How do you grip a surface where greasy and charged side chains sit side by side? Covering a leucine pays, but covering an arginine or lysine can cost it its water, so a binder has to offer both packing and polar partners. That is the problem posed by RstA, a transcriptional regulatory protein from Legionella, and our binder is a nanobody. Every structure and outcome here is computed, and none comes from an assay.

The target sequence, possibly a single domain, is: MKARIEALLRRPNLVNNQNQFHFGNFSINFSTKSVQLFDEEISISTSDFEMLALLVKNHDRLLSRDSIMYALSGHEYDGVDRGIDLKISRLRKALNDNNKKPYRIKTIHKKGYIFVSAAWE

The starting nanobody is: QVQLQESGGGLVQPGGSLRLSCAASGLTVSRNDVSWYRQAPGKERELVATTFAGGGVTQYADSVKGRFTISRDNAKNTVSLQMNSLKPEDTAVYYCNLRVITISGSNDYWGQGTQVTVSS

Here is the predicted structure of the unmutated complex.
Amino acid sequence: MKARIEALLRRPNLVNNQNQFHFGNFSINFSTKSVQLFDEEISISTSDFEMLALLVKNHDRLLSRDSIMYALSGHEYDGVDRGIDLKISRLRKALNDNNKKPYRIKTIHKKGYIFVSAAWE
Amino acid sequence: QVQLQESGGGLVQPGGSLRLSCAASGLTVSRNDVSWYRQAPGKERELVATTFAGGGVTQYADSVKGRFTISRDNAKNTVSLQMNSLKPEDTAVYYCNLRVITISGSNDYWGQGTQVTVSS
Repeated sequence: MKARIEALLRRPNLVNNQNQFHFGNFSINFSTKSVQLFDEEISISTSDFEMLALLVKNHDRLLSRDSIMYALSGHEYDGVDRGIDLKISRLRKALNDNNKKPYRIKTIHKKGYIFVSAAWE
Repeated sequence: QVQLQESGGGLVQPGGSLRLSCAASGLTVSRNDVSWYRQAPGKERELVATTFAGGGVTQYADSVKGRFTISRDNAKNTVSLQMNSLKPEDTAVYYCNLRVITISGSNDYWGQGTQVTVSS
């Protein structure tokens, strides 16, 4: 009984795969569409989850607003998705990254956003 | 099927210039991020420059800023890297990368590479 539980707890690096990612105290499950920070479930809308999933799957790489828009909307000209910055703002608030200089989801001035995998301890 | 073909590499003296070209087929450069990477012998592949989807944003490694310029030609479905003021440290195989970003995931496509050698 105890050995089974400890074996499950000793699979730290298996979480970064097709279905889930784990960075320090942050985890995301793409199949269940769930997000945890410090082992607590974080409640966000489906739309904001899709944005977060996109950022996490591209962690440590700059994503331009146009690249994000094409990925989320499926169309380059559909313009109604100007809410990228608003989604980032909501994500930062939900993930305790809403201070004066966010460091977990960083803005690269005039270029876009980057999810910093090392910033979640 | 997606294919990327690099061209324009060669041997050049320090301070010289080269222009690399990446011709894409099977996917368009206009809607995707296209990058140049380089790899010197015994080193990891490193990002050199990116032109992002839509063409309004570019990014450069600090070591090449002011010397290299990435550009795209959507009509010819090509991306180019103008390399000026070349240094021996720029010697590497240069690879074109096209990254398709979707909600379900991202895929990278790579060319076979073109050799750039900067030597006196």

Numbering runs sequentially along each chain, with no antibody scheme. In the starting model, CDR1 lies by the target's Ser67 and Glu76, CDR2 covers its Leu62, Ser64, Tyr70 and Lys111, and CDR3 reaches its Leu54, Lys57, Asn58 and Arg61. Each trial puts substitutions into the current lead, the best design so far, and is compared with it.

We begin with V57A+S106Q. Val57 in CDR2 packs against the target's Ser64 and Lys111, while Ser106 in CDR3 hydrogen-bonds to its Asn58. The pair renders the binder far less sticky in the prediction, and no reliable pose emerges. Alanine may be too short and glutamine too long, but we cannot separate their effects.

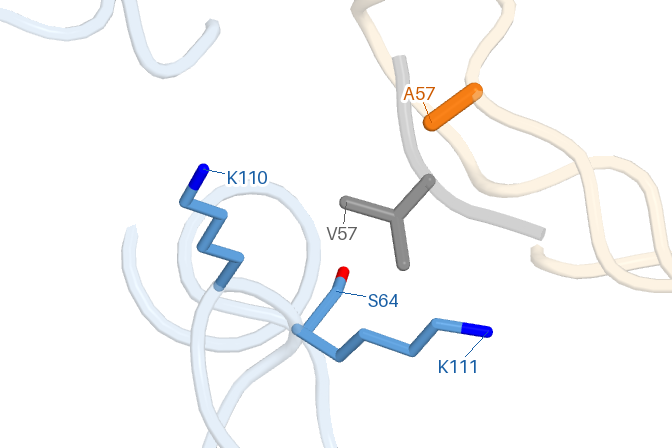
V57A near the target's Ser64, Lys110 and Lys111, with the old side chain gray, the new one orange and target residues blue. These views use one predicted model apiece and draw its polar contacts as dashes; the text goes by what most predictions agree on, which may be fewer bonds.

Next is T102I in CDR3, where the threonine only grazes the target's Leu54 and Ala71. With it in place, predicted binding is weaker than for the current lead. Isoleucine makes the same glancing contacts, and the binder's Ile103 gains the target's His75. The contacts do not explain the loss, but the added hydrocarbon evidently finds little to cover.

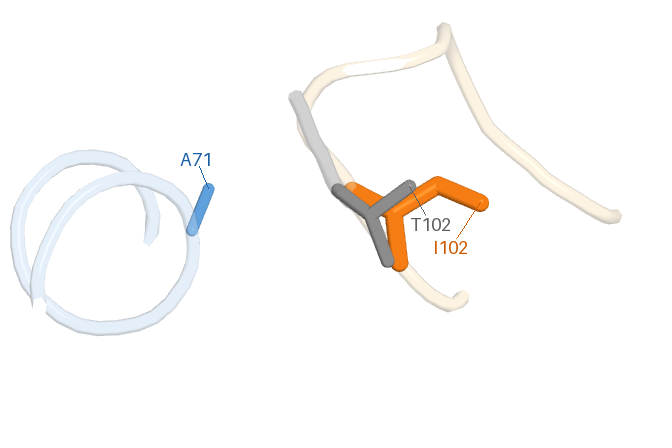
T102I beside the target's Ala71.

Now take F52H. Phe52, in CDR2, rests on the target's Leu62 and Ser64. The computed effect on binding is neutral. Histidine keeps both contacts, which suggests that a smaller, more polar ring can do the same job. A tie does not displace the current lead, so phenylalanine stays.

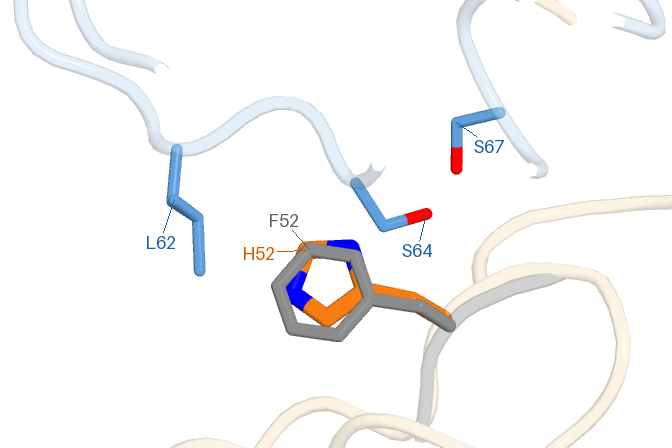
F52H with the target's Leu62, Ser64 and Ser67.

F52S replaces that same ring over Leu62 and Ser64 with a small hydroxyl side chain. This is predicted to be strongly unfavorable for binding, and the model cannot settle on a pose. Serine probably leaves empty the space that either ring fills.

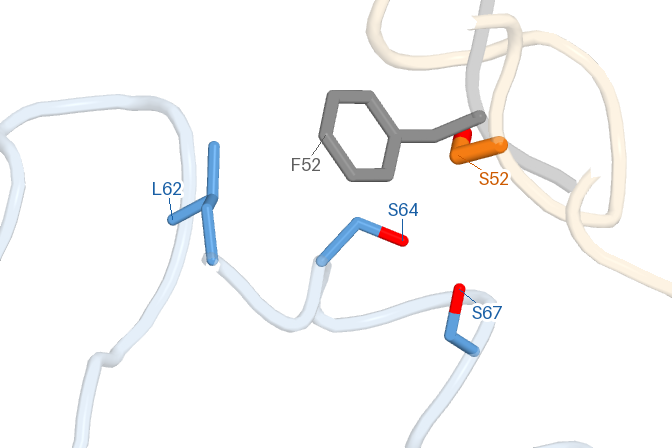
F52S with the target's Leu62, Ser64 and Ser67.

F52R puts a long, charged side chain in place of the ring on those two target residues. The variant is predicted to lower affinity sharply, again without a dependable pose. Bulk alone seems insufficient, and a positive charge may be unwelcome near the target's Arg61.

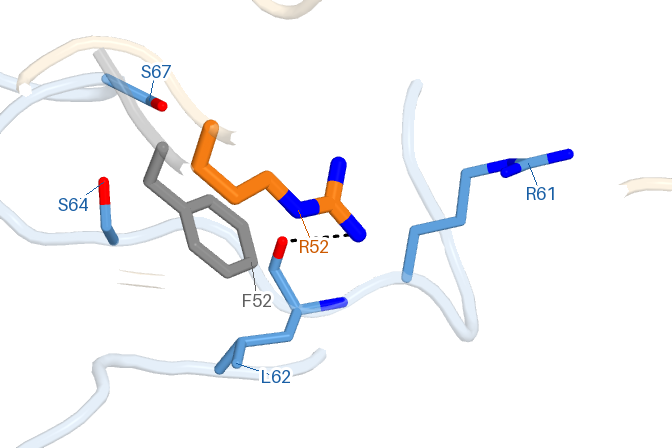
F52R among the target's Arg61, Leu62, Ser64 and Ser67.

Back in CDR3, we have T102I+S104G. Thr102 brushes the target's Leu54 and Ala71, and the backbone of Ser104 hydrogen-bonds to its Lys57. The modelled binder comes out less sticky. Those contacts persist, and the binder's Ile103 picks up the target's Glu50. T102I is already a setback alone, so all we learn about glycine is that it does not rescue it.

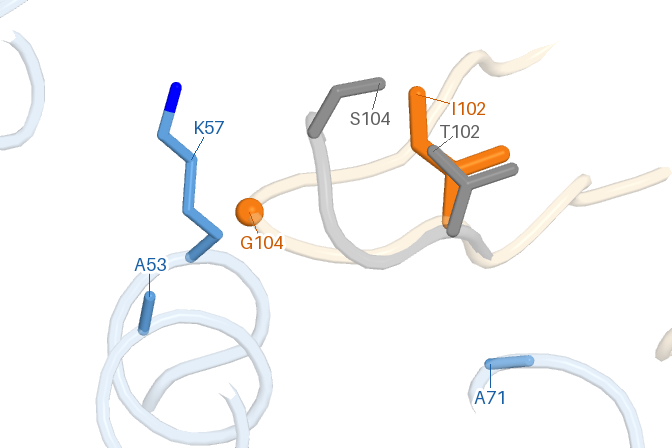
T102I+S104G near the target's Ala53, Lys57 and Ala71, with the old binder laid onto the new pose.

N107S changes a CDR3 asparagine that has no stable contact with the target. With serine there, predicted binding is stronger, and this becomes the current lead. Serine makes no lasting contact either, so the interface offers no explanation. An effect on the shape of the loop is one possibility.

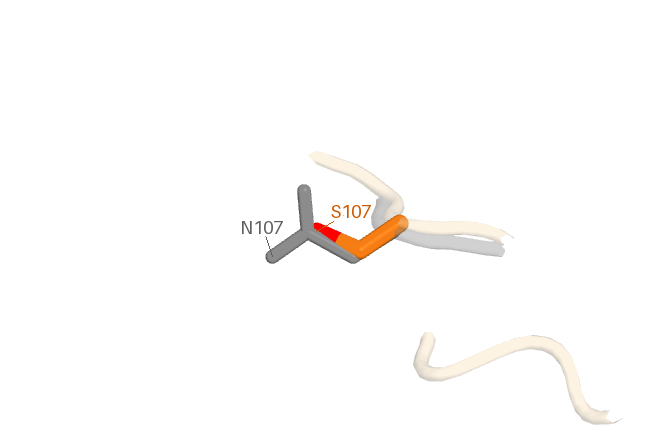
N107S, with no target residue close enough to be drawn.

Then comes D33Y+G54Y. Asp33 in CDR1 hydrogen-bonds to the target's Ser67, and Gly54 in CDR2 just skims its Asp66 and Tyr70. The computed effect is strongly negative, with no trustworthy pose. Two large rings may crowd a close fit, or losing the aspartate may remove an important polar anchor. Either substitution could be responsible.

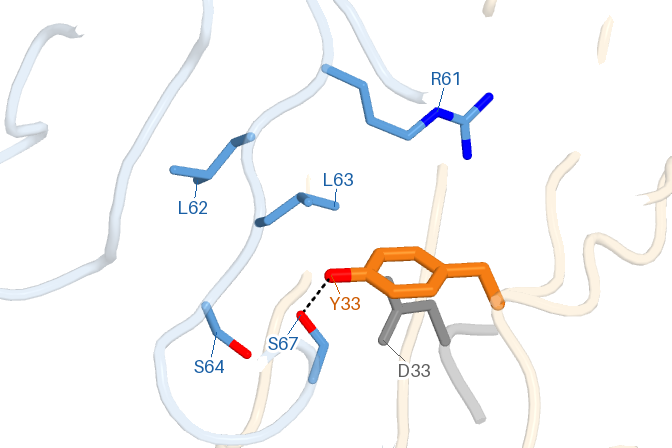
D33Y near the target's Arg61, Leu62, Leu63, Ser64 and Ser67.

S104Y enlarges the CDR3 serine whose backbone bonds to the target's Lys57. It is neutral for predicted binding, and we leave it behind. Tyrosine keeps the bond and adds no contact, as you might expect when the interaction belongs to the main chain.

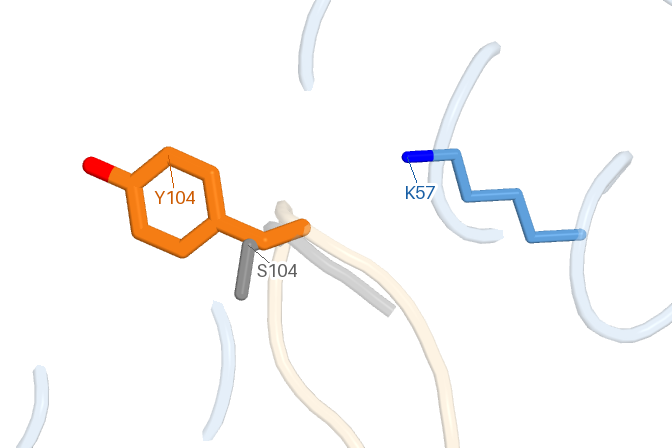
S104Y beside the target's Lys57.

Consider T58Y+R99Q. Thr58 in CDR2 bonds through its backbone to the target's Lys111. Arg99 in CDR3 hydrogen-bonds to the target's Asn58 and lies against its Arg61, positive charge next to positive charge. The variant is predicted to reduce affinity greatly. Tyr58 retains the backbone bond, and Gln99 still touches Arg61 but loses Asn58. That lost bond may outweigh any relief of repulsion, though the tyrosine could also be at fault.

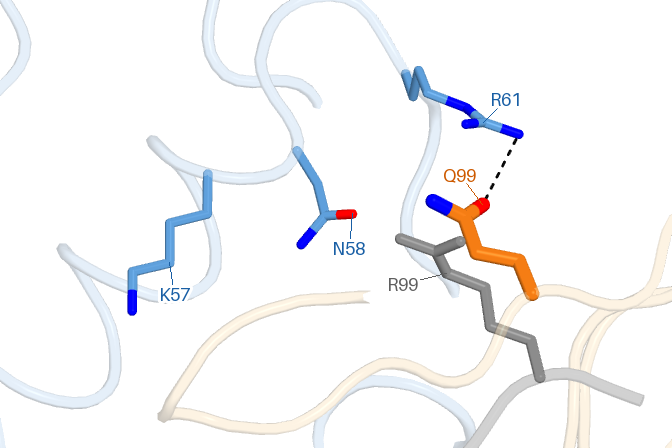
R99Q with the target's Lys57, Asn58 and Arg61.

Our next trial is R31F+R99Y. In the current lead, Arg31 of CDR1 packs against the target's Tyr70 and His75 and forms a salt bridge with its Glu76, while Arg99 meets Asn58 and Arg61 as before. This pair makes the binder stickier in the prediction, and both substitutions are carried forward.

Phe31 gives up the salt bridge and rests on Tyr70. Tyr99 keeps the bond to Asn58 and the packing on Arg61, now without the like charge. Elsewhere, the binder's Ile101 gains the target's Ala71, and its Ser104 lets go of Lys57. Tyrosine plausibly offers both the neutrality of glutamine and the hydrogen bond of arginine, but the credit belongs to the pair.

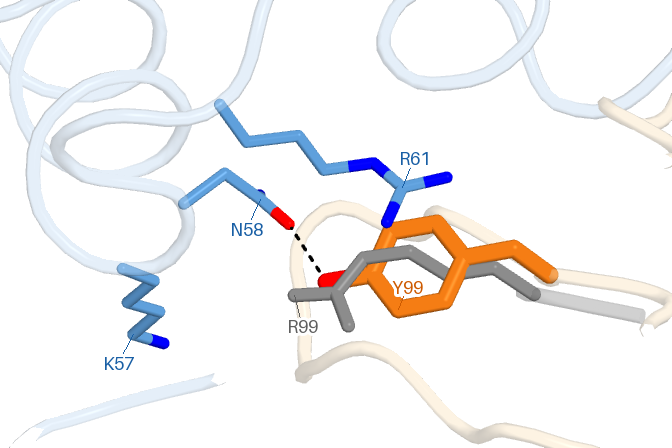
R99Y with the target's Lys57, Asn58 and Arg61.

I101L rearranges the branching of a CDR3 side chain that lies on the target's Leu54 and Ala71. Predicted binding is about the same as for the current lead, so isoleucine stays. Leucine keeps both partners, reaches the target's Leu63 and Ser67, and makes a backbone hydrogen bond to its His75. This hydrophobic patch seems to accept either shape, and extra contacts need not bring a benefit.

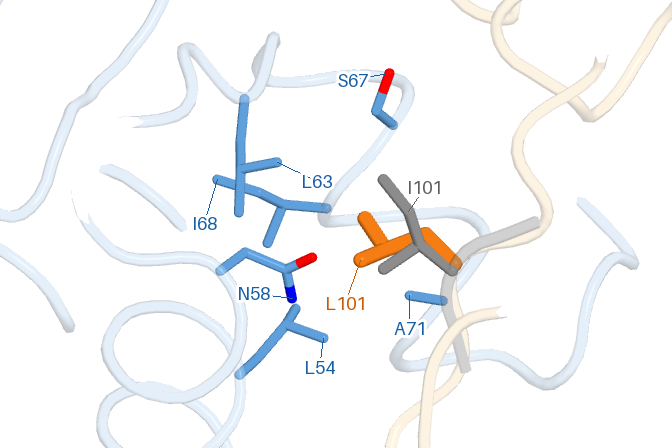
I101L among the target's Leu54, Asn58, Leu63, Ser67, Ile68 and Ala71.

D108E lengthens an acidic CDR3 side chain by one carbon. Asp108 forms a salt bridge with the target's Arg61 in the starting model, but has no steady partner in the current lead. The computed effect is positive, and we have a new current lead.

Glu108 packs against the target's Val15 and hydrogen-bonds through its backbone to Asn13, including a main-chain pairing. Other binder residues join in: Tyr99 touches Val15, Ser106 pairs backbones with Val15, and Ser107 meets Asn13. The likely gain is that CDR3 now lies along this target loop, since no new salt bridge appears.

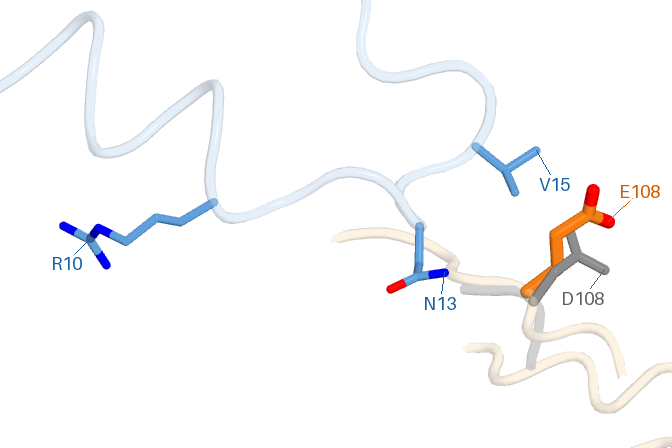
D108E near the target's Arg10, Asn13 and Val15.

One residue along is Y109R, at a tyrosine that leans on the target's Asn13. It is predicted to be unfavorable for binding. Arginine holds no steady contact, and the links that Tyr99, Ser106 and Ser107 have just made to that target loop disappear. The ring probably helps keep this whole stretch of CDR3 in position.

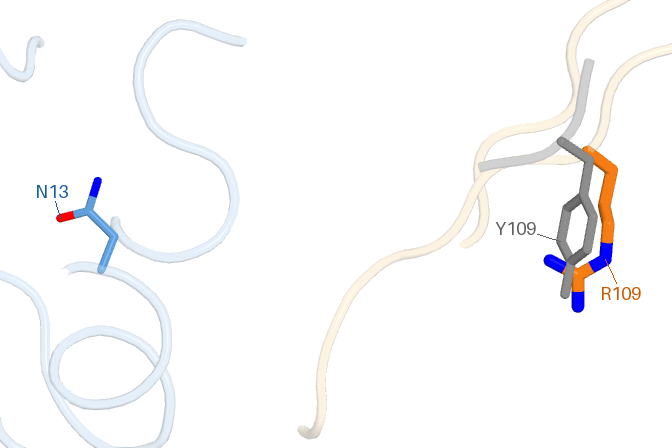
Y109R beside the target's Asn13.

S107A removes the hydroxyl from the binder's serine that now touches the target's Asn13. The variant is predicted to preserve affinity, and serine is retained. Alanine keeps the contact, so the hydroxyl looks dispensable. The binder's Leu27, Phe31 and Ile101 also gain the target's Leu8, Glu76 and His75, respectively, with no net benefit.

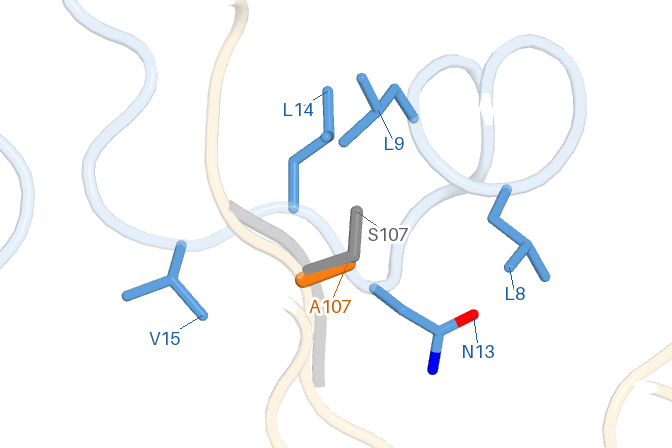
S107A near the target's Leu8, Leu9, Asn13, Leu14 and Val15.

Now F31R+V57A. Phe31 sits against the target's Tyr70 and His75 in this lead, and Val57 against its Ser64 and Lys111. The modelled binder is much less sticky. Arg31 touches only Tyr70, and Ala57 loses both partners. The binder's Ile101 gains the target's Leu63, but Asp33 loses a salt bridge it has acquired with the target's Arg61, and Glu108 leaves Val15. Both trials containing V57A fare very badly, which casts suspicion on it, although neither tests it alone.

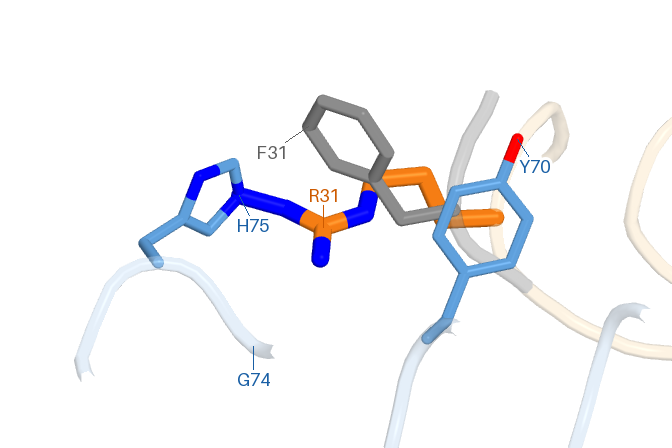
F31R near the target's Tyr70, Gly74 and His75.

With F52L, a branched aliphatic side chain replaces the CDR2 ring over the target's Leu62 and Ser64. Predicted binding is far weaker than for the current lead. Leucine keeps only Leu62, and the pose shifts. The binder's Leu47 and Thr50 meet the target's Leu9, and its Gln59 meets Ile5. Meanwhile Val57 loses Ser64, Thr58 loses Lys111, and Tyr99 loses Val15. Since histidine is tolerated here and serine, arginine and leucine are not, a flat ring seems to matter more than greasiness.

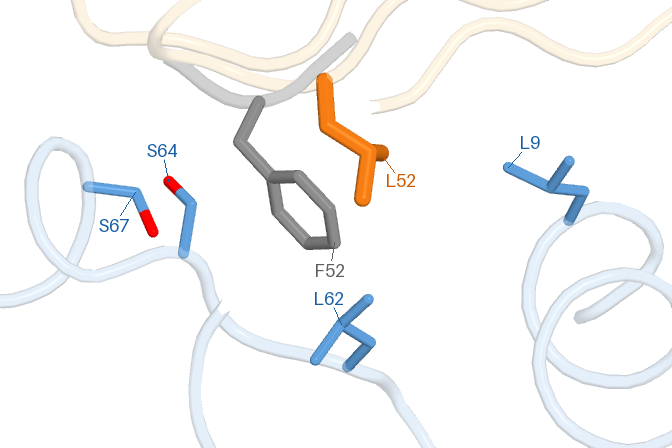
F52L with the target's Leu9, Leu62, Ser64 and Ser67.

The best design overall is therefore R31F+N107S+R99Y+D108E. It is predicted to bind far better than the starting nanobody, and its interface is modelled with confidence.

Its sequence is: QVQLQESGGGLVQPGGSLRLSCAASGLTVSFNDVSWYRQAPGKERELVATTFAGGGVTQYADSVKGRFTISRDNAKNTVSLQMNSLKPEDTAVYYCNLYVITISGSSEYWGQGTQVTVSS

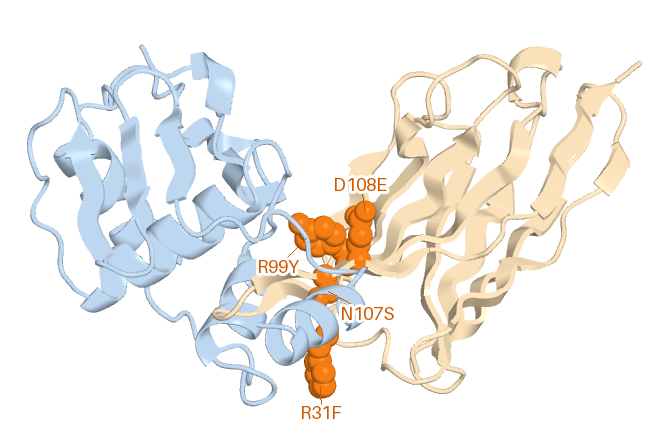
The whole final complex, with the target pale blue, the binder pale orange and the side chains that differ from the start as orange spheres.

So what does this target want? The predictions favor an aromatic ring at binder position 52, over the target's Leu62 and Ser64. Around it, they support keeping Val57 against Ser64 and Lys111, the Thr58 backbone bond to Lys111, and Asp33 paired with Arg61 and Ser67, though those positions are only tested in combination. They favor Phe31 on the target's Tyr70 and His75 together with Tyr99, which bonds to Asn58 and meets Arg61 without a competing charge.

In the rest of CDR3, they favor isoleucine or leucine at 101 for the target's Leu54 and Ala71, while 104 tolerates serine or tyrosine. Along the target's Asn13 and Val15, they favor the backbone pairing of Ser106, a small residue at 107, glutamate at 108 and tyrosine at 109. They argue against isoleucine at 102, arginine at 109 and, more tentatively, alanine at 57 or tyrosines at both 33 and 54. Most clearly, they argue against giving up the ring at 52.